# Fitting a minibinder to a SleB hydrolase domain

The target is a cell wall hydrolase SleB domain-containing protein from Sphingomonadaceae, and the sequence used here may cover just one domain of it. The site spans helices and neighboring loops, mixing aromatic side chains with polar groups and exposed backbone.

Target sequence: MAQARASNAAVPLDERRRSIAPGYRFSGGVASREQATECLATAALYEAGSDTRGQKAVIQVILNRVRARGFPKTICGVVYQGYTRGTGCQFSFTCDGSIQRRTVHVGWAKARRAARRALSGYVFPDVGRATHYHTDWMVPYWRDSLVKVAQVRTHLFYVRR

The binder has 63 residues and meets this site with five strands and their loops.

Starting design: MYRIVETFEDDEVRILTIEARDEDGELWKLMLVFAAGEPGPRRVTAWKPDDDEVIVTFFPPPR

Predicted complex (target, then binder):
């Protein structure tokens, strides 16, 4: 972990590449919007827990991915990308069940509110148009091929070159 | 008793959103997430409207 943190700290943070993302406007019916809200909230809660800034960052990355080439075109598609393969899941919570288990989480209403706000056009500017992130105790294989543009707590955010 | 409110499906997942009432008549929301082509869900997320708690049940893949 200390080696990974030192390596990550050495990567330059390029704020010039942290451009503001355009607002996202969900198109579809009420039920479809609520389902997208729930997909976003699930990702936010699992990736960031009760950290409000973290939840906003995760949601913004998902919306940035929906607009970017090479990702699914829907919010729920992005959240569950890689689900059927059991490996390579974009979000670990989608692939972590090898036995039946039940967990209880708090912060669900907050996560849903953050998701609804984002679907109404709110933009979390601190991560710009980032489509990738990782924790500072990891070095993913793609890190050096992308540009670091932000850090939010222990998470580092990247845009494509 | 329950009512299917919305569905989503792509080449990887199928998601059902359901409203159901428990034995006390309280409304619950459920999101059932299936891997494409599987008959049972791998994940069920359940909550009461406006409640801050969410219950997530994970099911192993079928054998």
């Amino acid at each position: 972990m200390a080696q990974a943190r030192a390596s990550n700290a050495a990567v330059p943070l390029d704020e010039r590449r942290r451009s503001i993302a355009p607002g996202y406007r969900f198109s579809g019916g009420v039920a479809s919007r609520e389902q997208a809200t729930e997909c976003l909230a699930t990702a936010a809660l699992y990736e960031a827990g009760s950290d409000t800034r973290g939840q906003k960052a995760v949601i913004q990355v998902i919306l940035n991915r929906v607009r970017a080439r090479g990702f699914p075109k829907t919010i729920c598609g992005v959240v569950y990308q890689g689900y059927t393969r059991g490996t390579g899941c974009q979000f670990s919570f989608t692939c972590d069940g090898s036995i039946q288990r039940r967990t209880v989480h708090v912060g669900w209403a907050k996560a849903r509110r953050a998701a609804r706000r984002a679907l109404s056009g709110y933009v979390f500017p601190d991560v710009g148009r980032a489509t990738h992130y990782h924790t500072d105790w990891m070095v993913p294989y793609w890190r050096d091929s992308l540009v670091k543009v932000a850090q939010v707590r222990t998470h580092l955010f990247y845009v494509r070159r | 008793m329950y009512r299917i409110v919305e569905t989503f499906e792509d080449d990887e997942v199928r998601i059902l959103t359901i409203e159901a009432r428990d034995e006390d008549g309280e409304l619950w929301k459920l999101m059932l997430v299936f891997a494409a082509g599987e008959p049972g869900p791998r994940r069920v997320t359940a909550w009461k409207p406006d409640d801050d708690e969410v219950i997530v049940t994970f099911f192993p893949p079928p054998r």

Every structure, gain, loss and tie described here is computed rather than measured. Each variant is made from the running best and compared with it.

## 1. F8W and V54N

What happens with a larger ring in the first strand and a polar residue in a loop?

Prediction: Affinity is computed to be far lower, and the model finds no reliable placement. In the starting design, binder Phe8 rests on target Thr74 and Cys76, and binder Val54 on target His105 and Trp108. Tryptophan may crowd the first patch, or asparagine may suit the second poorly.

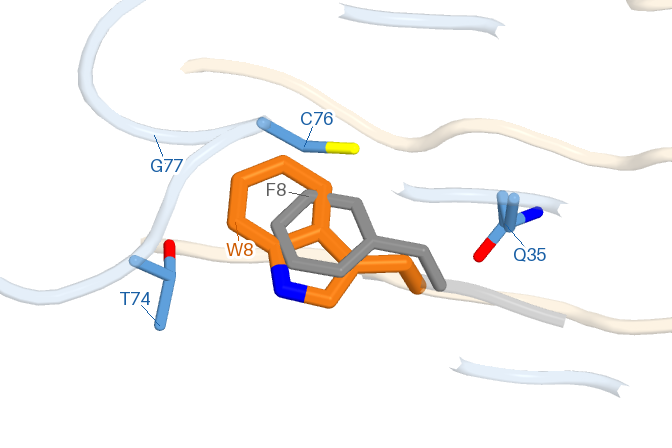
F8W near target Thr74 and Cys76, with the old side chain gray, the new one orange and target residues blue. Only one of the repeated predictions is pictured each time, with dashes for its possible hydrogen bonds; the text counts only contacts that most of the models share.

## 2. V33Y, W47Y and D52Q

How do two tyrosines and a glutamine fare?

Prediction: The variant is far inferior by the score, and its position is uncertain. Binder Val33 originally touches target Tyr80 and Tyr83, where another ring may not fit. Binder Trp47 lies against target Glu38 and Trp108, while binder Asp52 hydrogen-bonds to the target backbone from Gly107 to Ala109. Disturbing any of these could be responsible.

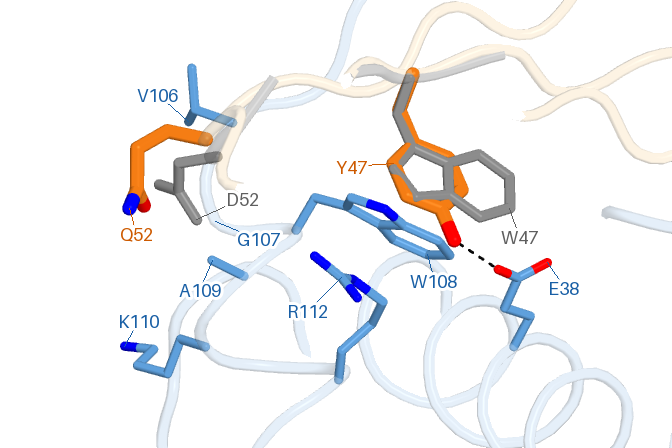
D52Q and W47Y with target Glu38, Gly107, Trp108 and Ala109.

## 3. E6I, L16E and F58D

What if the strands lose one acid and gain two others?

Prediction: By the model, binding is far less likely, with no dependable complex. Isoleucine cannot reproduce the side-chain hydrogen bond from binder Glu6 to target Ser32. Replacing binder Phe58 removes a ring from target Tyr46, Asp96 and Arg101, and may bring like charges together. Binder Leu16 has little contact to lose.

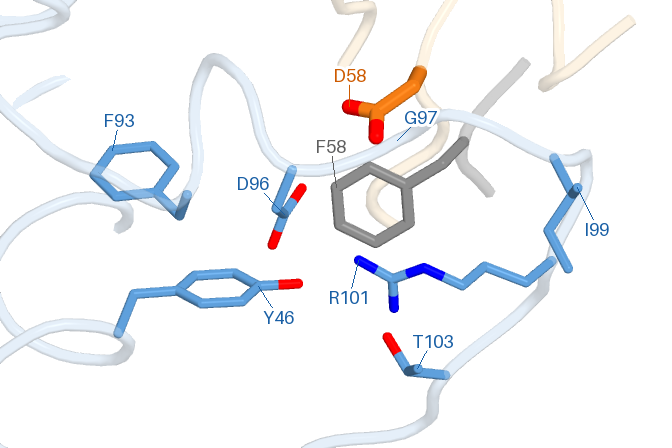
F58D overlaid on the earlier pose, near target Tyr46, Asp96 and Arg101.

## 4. V33L and R42I

What do leucine and isoleucine do on neighboring strands?

Prediction: Modelled affinity is lower, and the new contacts cannot be trusted. Binder Val33 and Arg42 both lean on target Tyr83 in the running best. The replacements are hydrophobic, so the result suggests that extra nonpolar character alone is not enough around this ring.

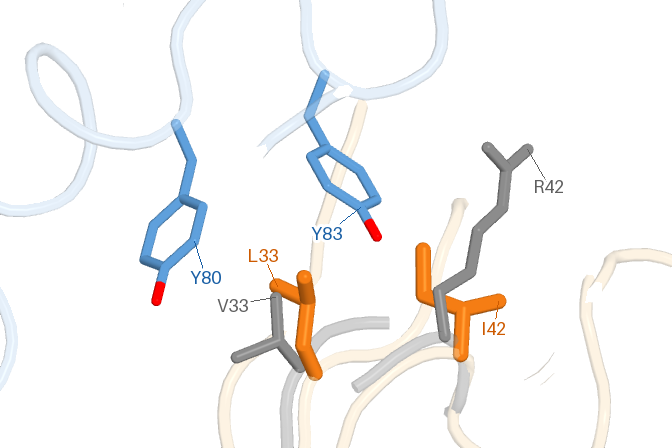
V33L and R42I beside target Tyr80 and Tyr83.

## 5. T17D and I55Y

How does the design respond to an acid in the second strand and a ring in the fifth?

Prediction: It is far less likely to bind, by the model, which cannot place it securely. Binder Thr17 normally hydrogen-bonds to target Gln35, and binder Ile55 touches target Arg102. Burying aspartate could be costly, as could accommodating tyrosine.

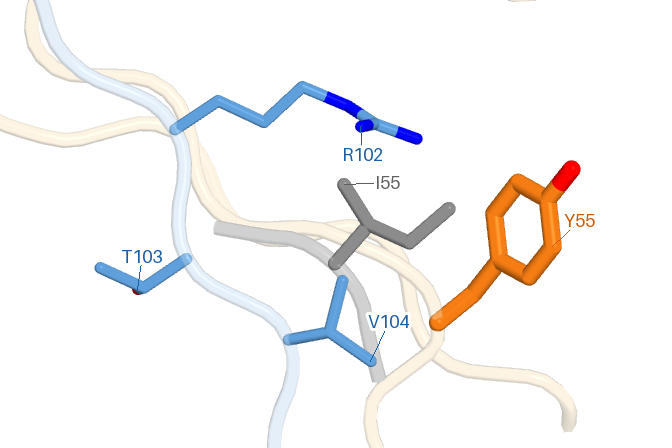
I55Y overlaid on the earlier pose, with target Arg102, Thr103 and Val104.

## 6. D51V, D52T and P60S

What comes of replacing two loop aspartates and a proline in the tail?

Prediction: The result is inferior by the score and lacks a convincing bound structure. Binder Asp51 reaches target Arg112 through its backbone, which valine could also do. Likelier costs are altered hydrogen bonding at binder position 52, or the loss of binder Pro60 against target Ile99 and Gln100.

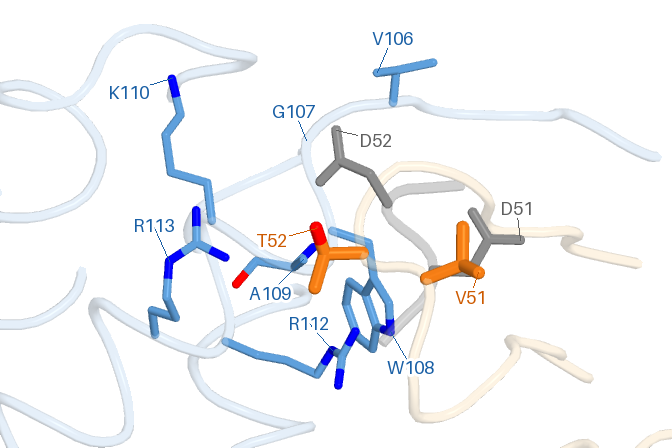
D52T and D51V overlaid on the earlier pose, near target Gly107, Ala109 and Arg112.

## 7. E6A and F59E

What if a glutamate leaves the first strand and another appears in the tail?

Prediction: Computed affinity is much lower, with no clear docking arrangement. Alanine removes the group through which binder Glu6 bonds to target Ser32, and the binder's Phe59 ring is no longer available to target Gln100. This pair alone cannot show which matters.

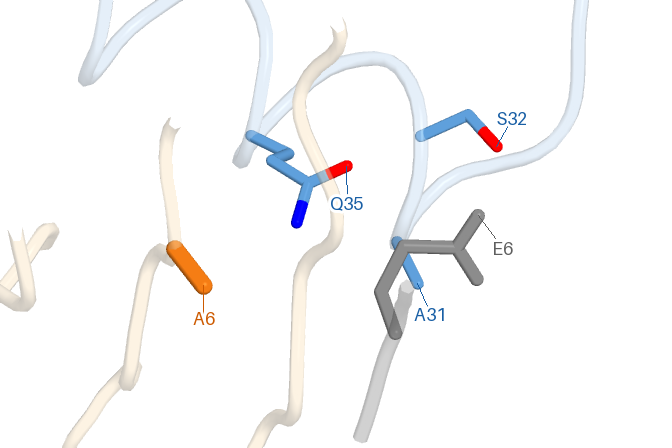
E6A overlaid on the earlier pose, with target Ala31, Ser32 and Gln35.

## 8. W47D, V54T and F59H

What follows when three hydrophobic residues become more polar?

Prediction: The model finds binding far less likely and leaves the geometry unresolved. Binder Trp47 and Val54 both contact target Trp108 in the running best, so these mutations plausibly strip nonpolar cover from that ring. The histidine's contribution cannot be separated.

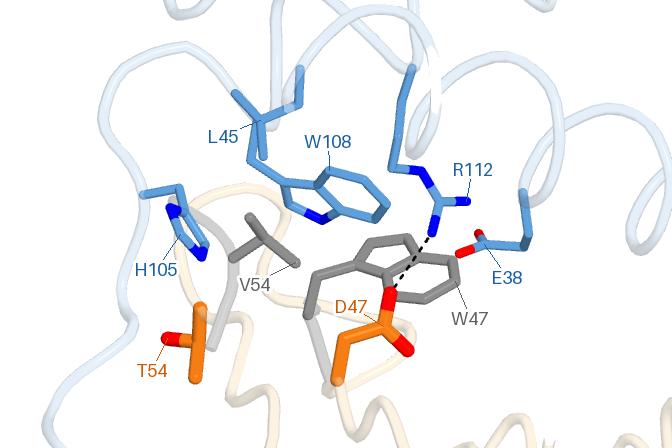
V54T and W47D near target Glu38, His105 and Trp108.

## 9. T17S, T57L and F59E

How does F59E fare alongside two threonine replacements?

Prediction: This variant is superior by the score and becomes the running best, with all three mutations carried forward. Binder Ser17 keeps the hydrogen bond to target Gln35, while binder Leu57 and Glu59 make no consistent contact.

Elsewhere, binder Arg42 and Asp52 gain hydrogen bonds to the backbone of target Tyr83 and Lys110, respectively, as some contacts with target Phe93, Trp108 and Tyr46 disappear. The new bonds may help, but the contacts single out no mutation. Since F59E is tolerated here, E6A looks the likelier cause in variant 7.

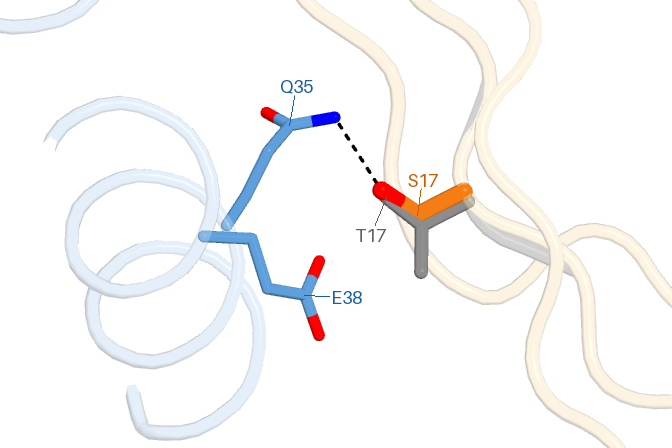
T17S beside target Gln35 and Glu38.

## 10. T7M, F8S and L57E

What is the effect of reworking the first strand and adding an acid to the fifth?

Prediction: Expected affinity is far lower. Binder Ser8 hydrogen-bonds to target Gln35, but gives up phenylalanine's packing against target Thr74, Cys76 and Gly77. The binder shifts, and its Glu12 loses bonds to the backbone of target Gly82 and Tyr83. Binder Met7 and Glu57 only graze the surface, making the missing ring a plausible cause.

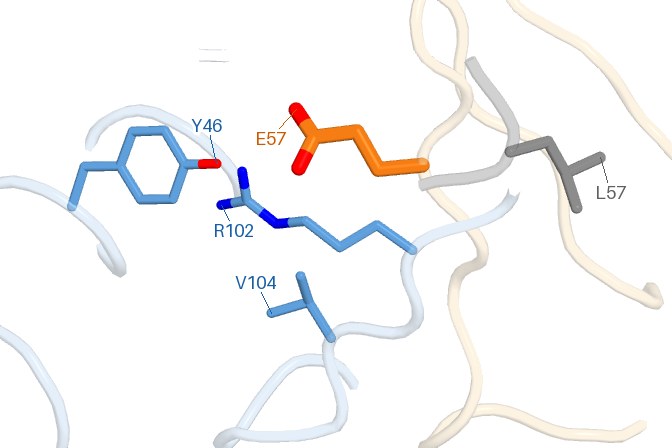
L57E with target Tyr46, Arg102 and Val104.

## 11. E6A and S17T

What if position 6 becomes alanine while position 17 returns to threonine?

Prediction: By the score, the pair is far inferior, and no trustworthy interface emerges. Binder Glu6 and Ser17 both meet target Gln35. Threonine bonds to that residue in the starting design, so suspicion falls more on alanine, which is short and has no polar group.

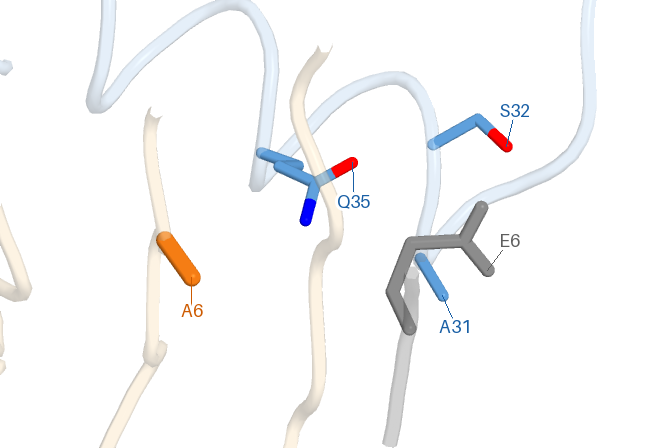
E6A superimposed on the earlier pose beside target Ala31, Ser32 and Gln35.

## 12. A35Y and W47E

What happens when one strand gains a ring and the next loses one?

Prediction: Binding becomes much less likely, by the model, and the orientation is uncertain. Binder Ala35 sits against target Tyr83, perhaps leaving little room for tyrosine. Glutamate in place of binder Trp47 would trade a broad packing surface for possible repulsion from target Glu38.

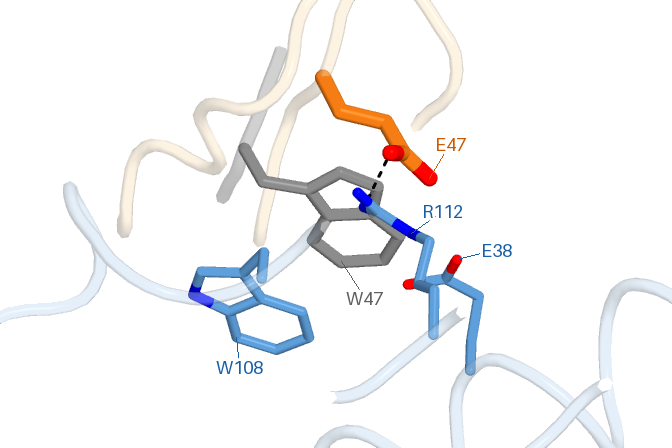
W47E near target Glu38, Trp108 and Arg112.

## 13. E6N and D52P

How do an amide and a proline compare with two acids?

Prediction: Modelled affinity is higher, and both mutations enter the running best. Binder Asn6 stays against target Ala31 and Ser32, with its hydrogen bond now going to target Gln35. Binder Pro52 gives up aspartate's bonding network but touches target Ala109 and bonds through its backbone to target Arg112.

The binder moves, and its Lys29 forms a salt bridge with target Glu34, while its Trp47 leaves target Trp108. Proline may stiffen the loop in a way that glutamine and threonine cannot, though neither mutation is tested alone.

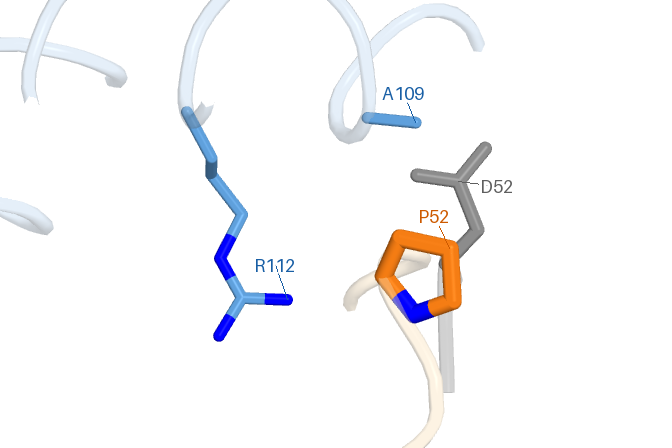
D52P near target Ala109 and Arg112, with the old binder overlaid on the new pose.

## 14. N6A and S17T

What do alanine and threonine do in this updated design?

Prediction: The variant is far inferior by the score, with no credible placement. Binder Asn6 and Ser17 both hydrogen-bond to target Gln35, and alanine would remove one partner. All three alanine-6 variants fare poorly, although each also carries threonine at 17.

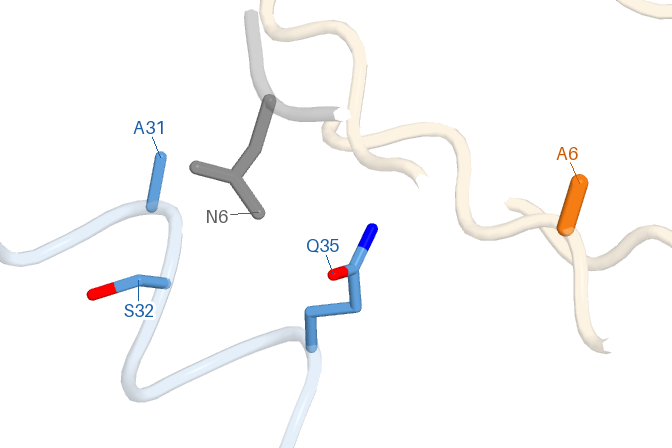
N6A overlaid on the earlier pose, near target Ala31, Ser32 and Gln35.

## 15. E12T and W47K

What results from removing a loop acid and swapping tryptophan for lysine?

Prediction: Affinity is expected to be far lower, and the complex is poorly defined. Binder Glu12 bonds to the target backbone from Gly82 to Thr84 and pairs with target Arg85, a network probably beyond short, neutral threonine. Lysine might complement target Glu34 and Glu38, but it lacks the flat face that binder Trp47 presents to them.

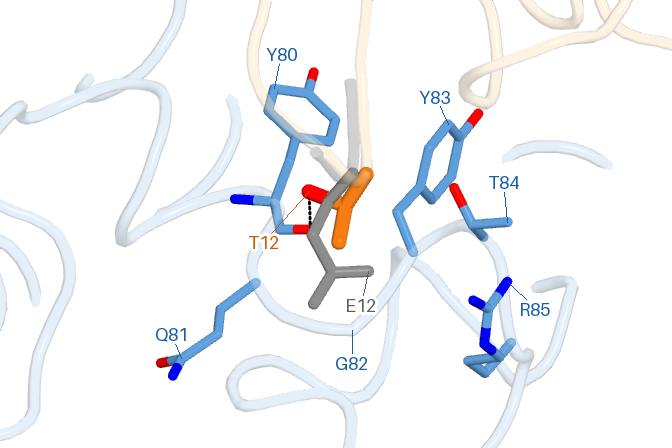
E12T with target residues Tyr80 through Arg85.

## 16. V13Q, R42L and V54W

How does the binder take changes to two valines and an arginine?

Prediction: It is much less likely to bind, by the model, and yields no reliable contacts. Glutamine would bring a polar group to where binder Val13 meets target Tyr80 and Tyr83. Tryptophan may overfill the space binder Val54 occupies beside target Trp108 and Arg112. Leucine also cannot make binder Arg42's bond to the target backbone, though that loss may matter less.

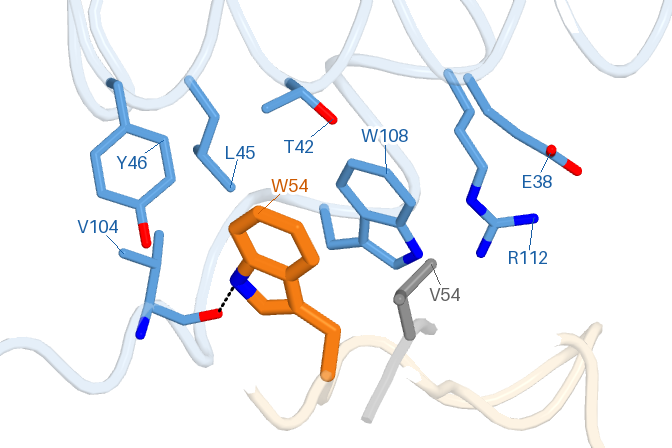
V54W among target Tyr46, Val104, Trp108 and Arg112.

## 17. E53T and P62R

What do a loop threonine and an arginine near the chain's end bring?

Prediction: The design is far inferior by the score. Binder Thr53 meets target Val104, where glutamate made only glancing contacts nearby, and binder position 62 moves from target Ile99 to Tyr46. The shifted binder gains backbone bonds to target Thr103 and His105, but loses bonds to target Thr84 and Arg112. This mixed exchange does not readily explain so large a drop.

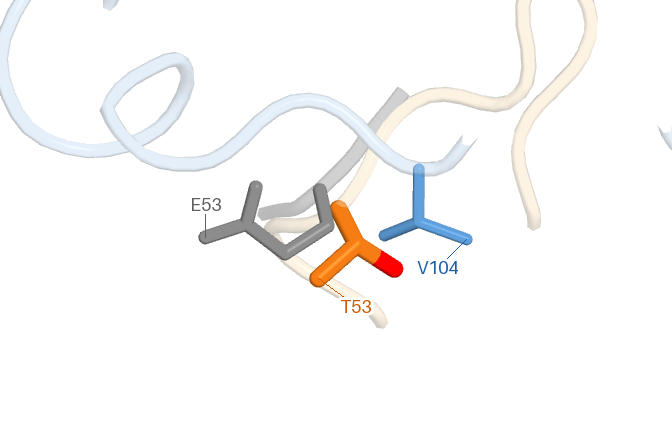
E53T beside target Val104, with the old binder overlaid on the new pose.

## 18. R42P and R63H

What happens when two arginines are replaced?

Prediction: Computed affinity is about the same, so the running best is kept. Binder Pro42 loses arginine's packing and hydrogen bond with target Tyr83, while the binder's last residue, previously at the fringe, now lays a histidine against that tyrosine. Either histidine compensates or binder Arg42 contributes little.

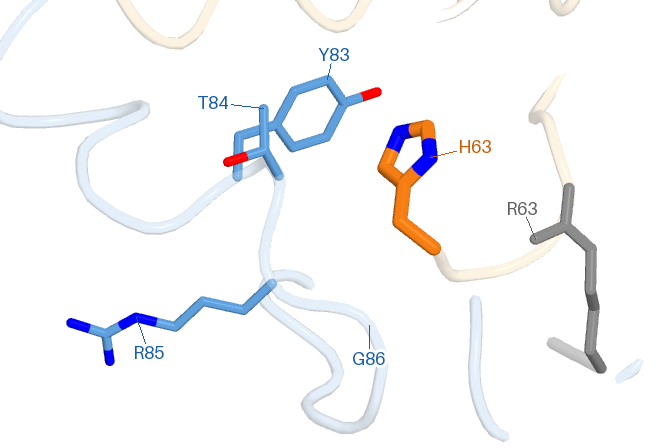
R63H near target Tyr83, Thr84 and Arg85, with the old binder overlaid on the new pose.

## 19. I15L and V33T

How do two strand mutations that roughly preserve size play out?

Prediction: By the model, this variant is more likely to bind, and both mutations are kept. Binder Leu15 retains contact with target Gln35 and Cys76 but leaves target Tyr80. Binder Thr33 still touches target Tyr80 and Tyr83, while binder Arg43 switches its hydrogen bond from target Tyr46 to Tyr80. Unlike tyrosine or leucine, threonine preserves valine's compact branched shape, which may explain its fit, although the gain belongs to the pair.

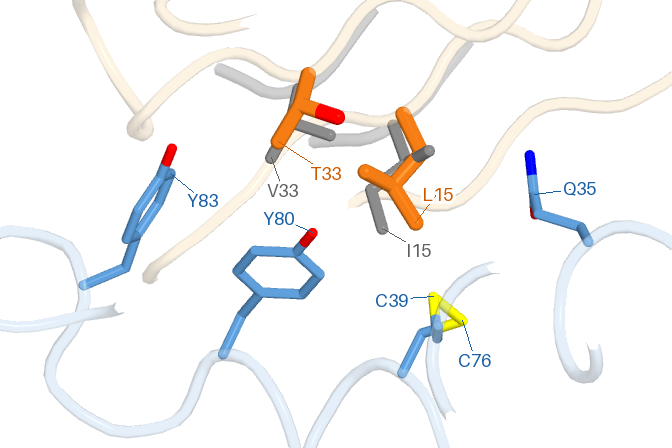
I15L and V33T with target Gln35, Cys76, Tyr80 and Tyr83.

## What this target wants

The overall best is variant 19, carrying E6N, I15L, T17S, V33T, D52P, T57L and F59E. It is far superior to the start by the score, with a confidently predicted interface.

Final design: MYRIVNTFEDDEVRLLSIEARDEDGELWKLMLTFAAGEPGPRRVTAWKPDDPEVIVLFEPPPR

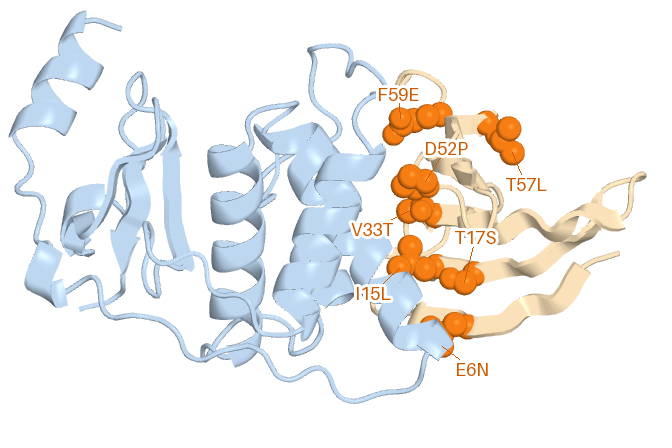
The final complex, with the target pale blue, the binder pale orange and side chains that differ from the start as orange spheres.

Around target Gln35, the predictions favor compact hydrogen-bonding partners, supplied by binder Asn6 and Ser17. Beside them, binder Phe8 and Leu15 give target Cys76 hydrophobic cover. Target Tyr80 and Tyr83 appear to suit small side chains, namely binder Val13, Thr33 and Ala35, while binder Glu12 has the reach to bond with the adjoining target backbone.

Across the site, the favored design keeps a broad aromatic, binder Trp47, against target Glu34, Glu38 and Arg112, with binder Lys29 providing a complementary charge. Binder Pro52, Val54 and Val56 offer modest nonpolar surfaces around target Trp108 and Ala109, and binder Glu59 ends up hydrogen-bonded to target Tyr46 and Thr103.

The predictions disfavor variants with a nonpolar residue at binder position 6, added bulk at 33, 35 or 54, or replacements for binder Phe8, Glu12 or Trp47. Because every variant combines mutations, these preferences remain inferences about individual positions.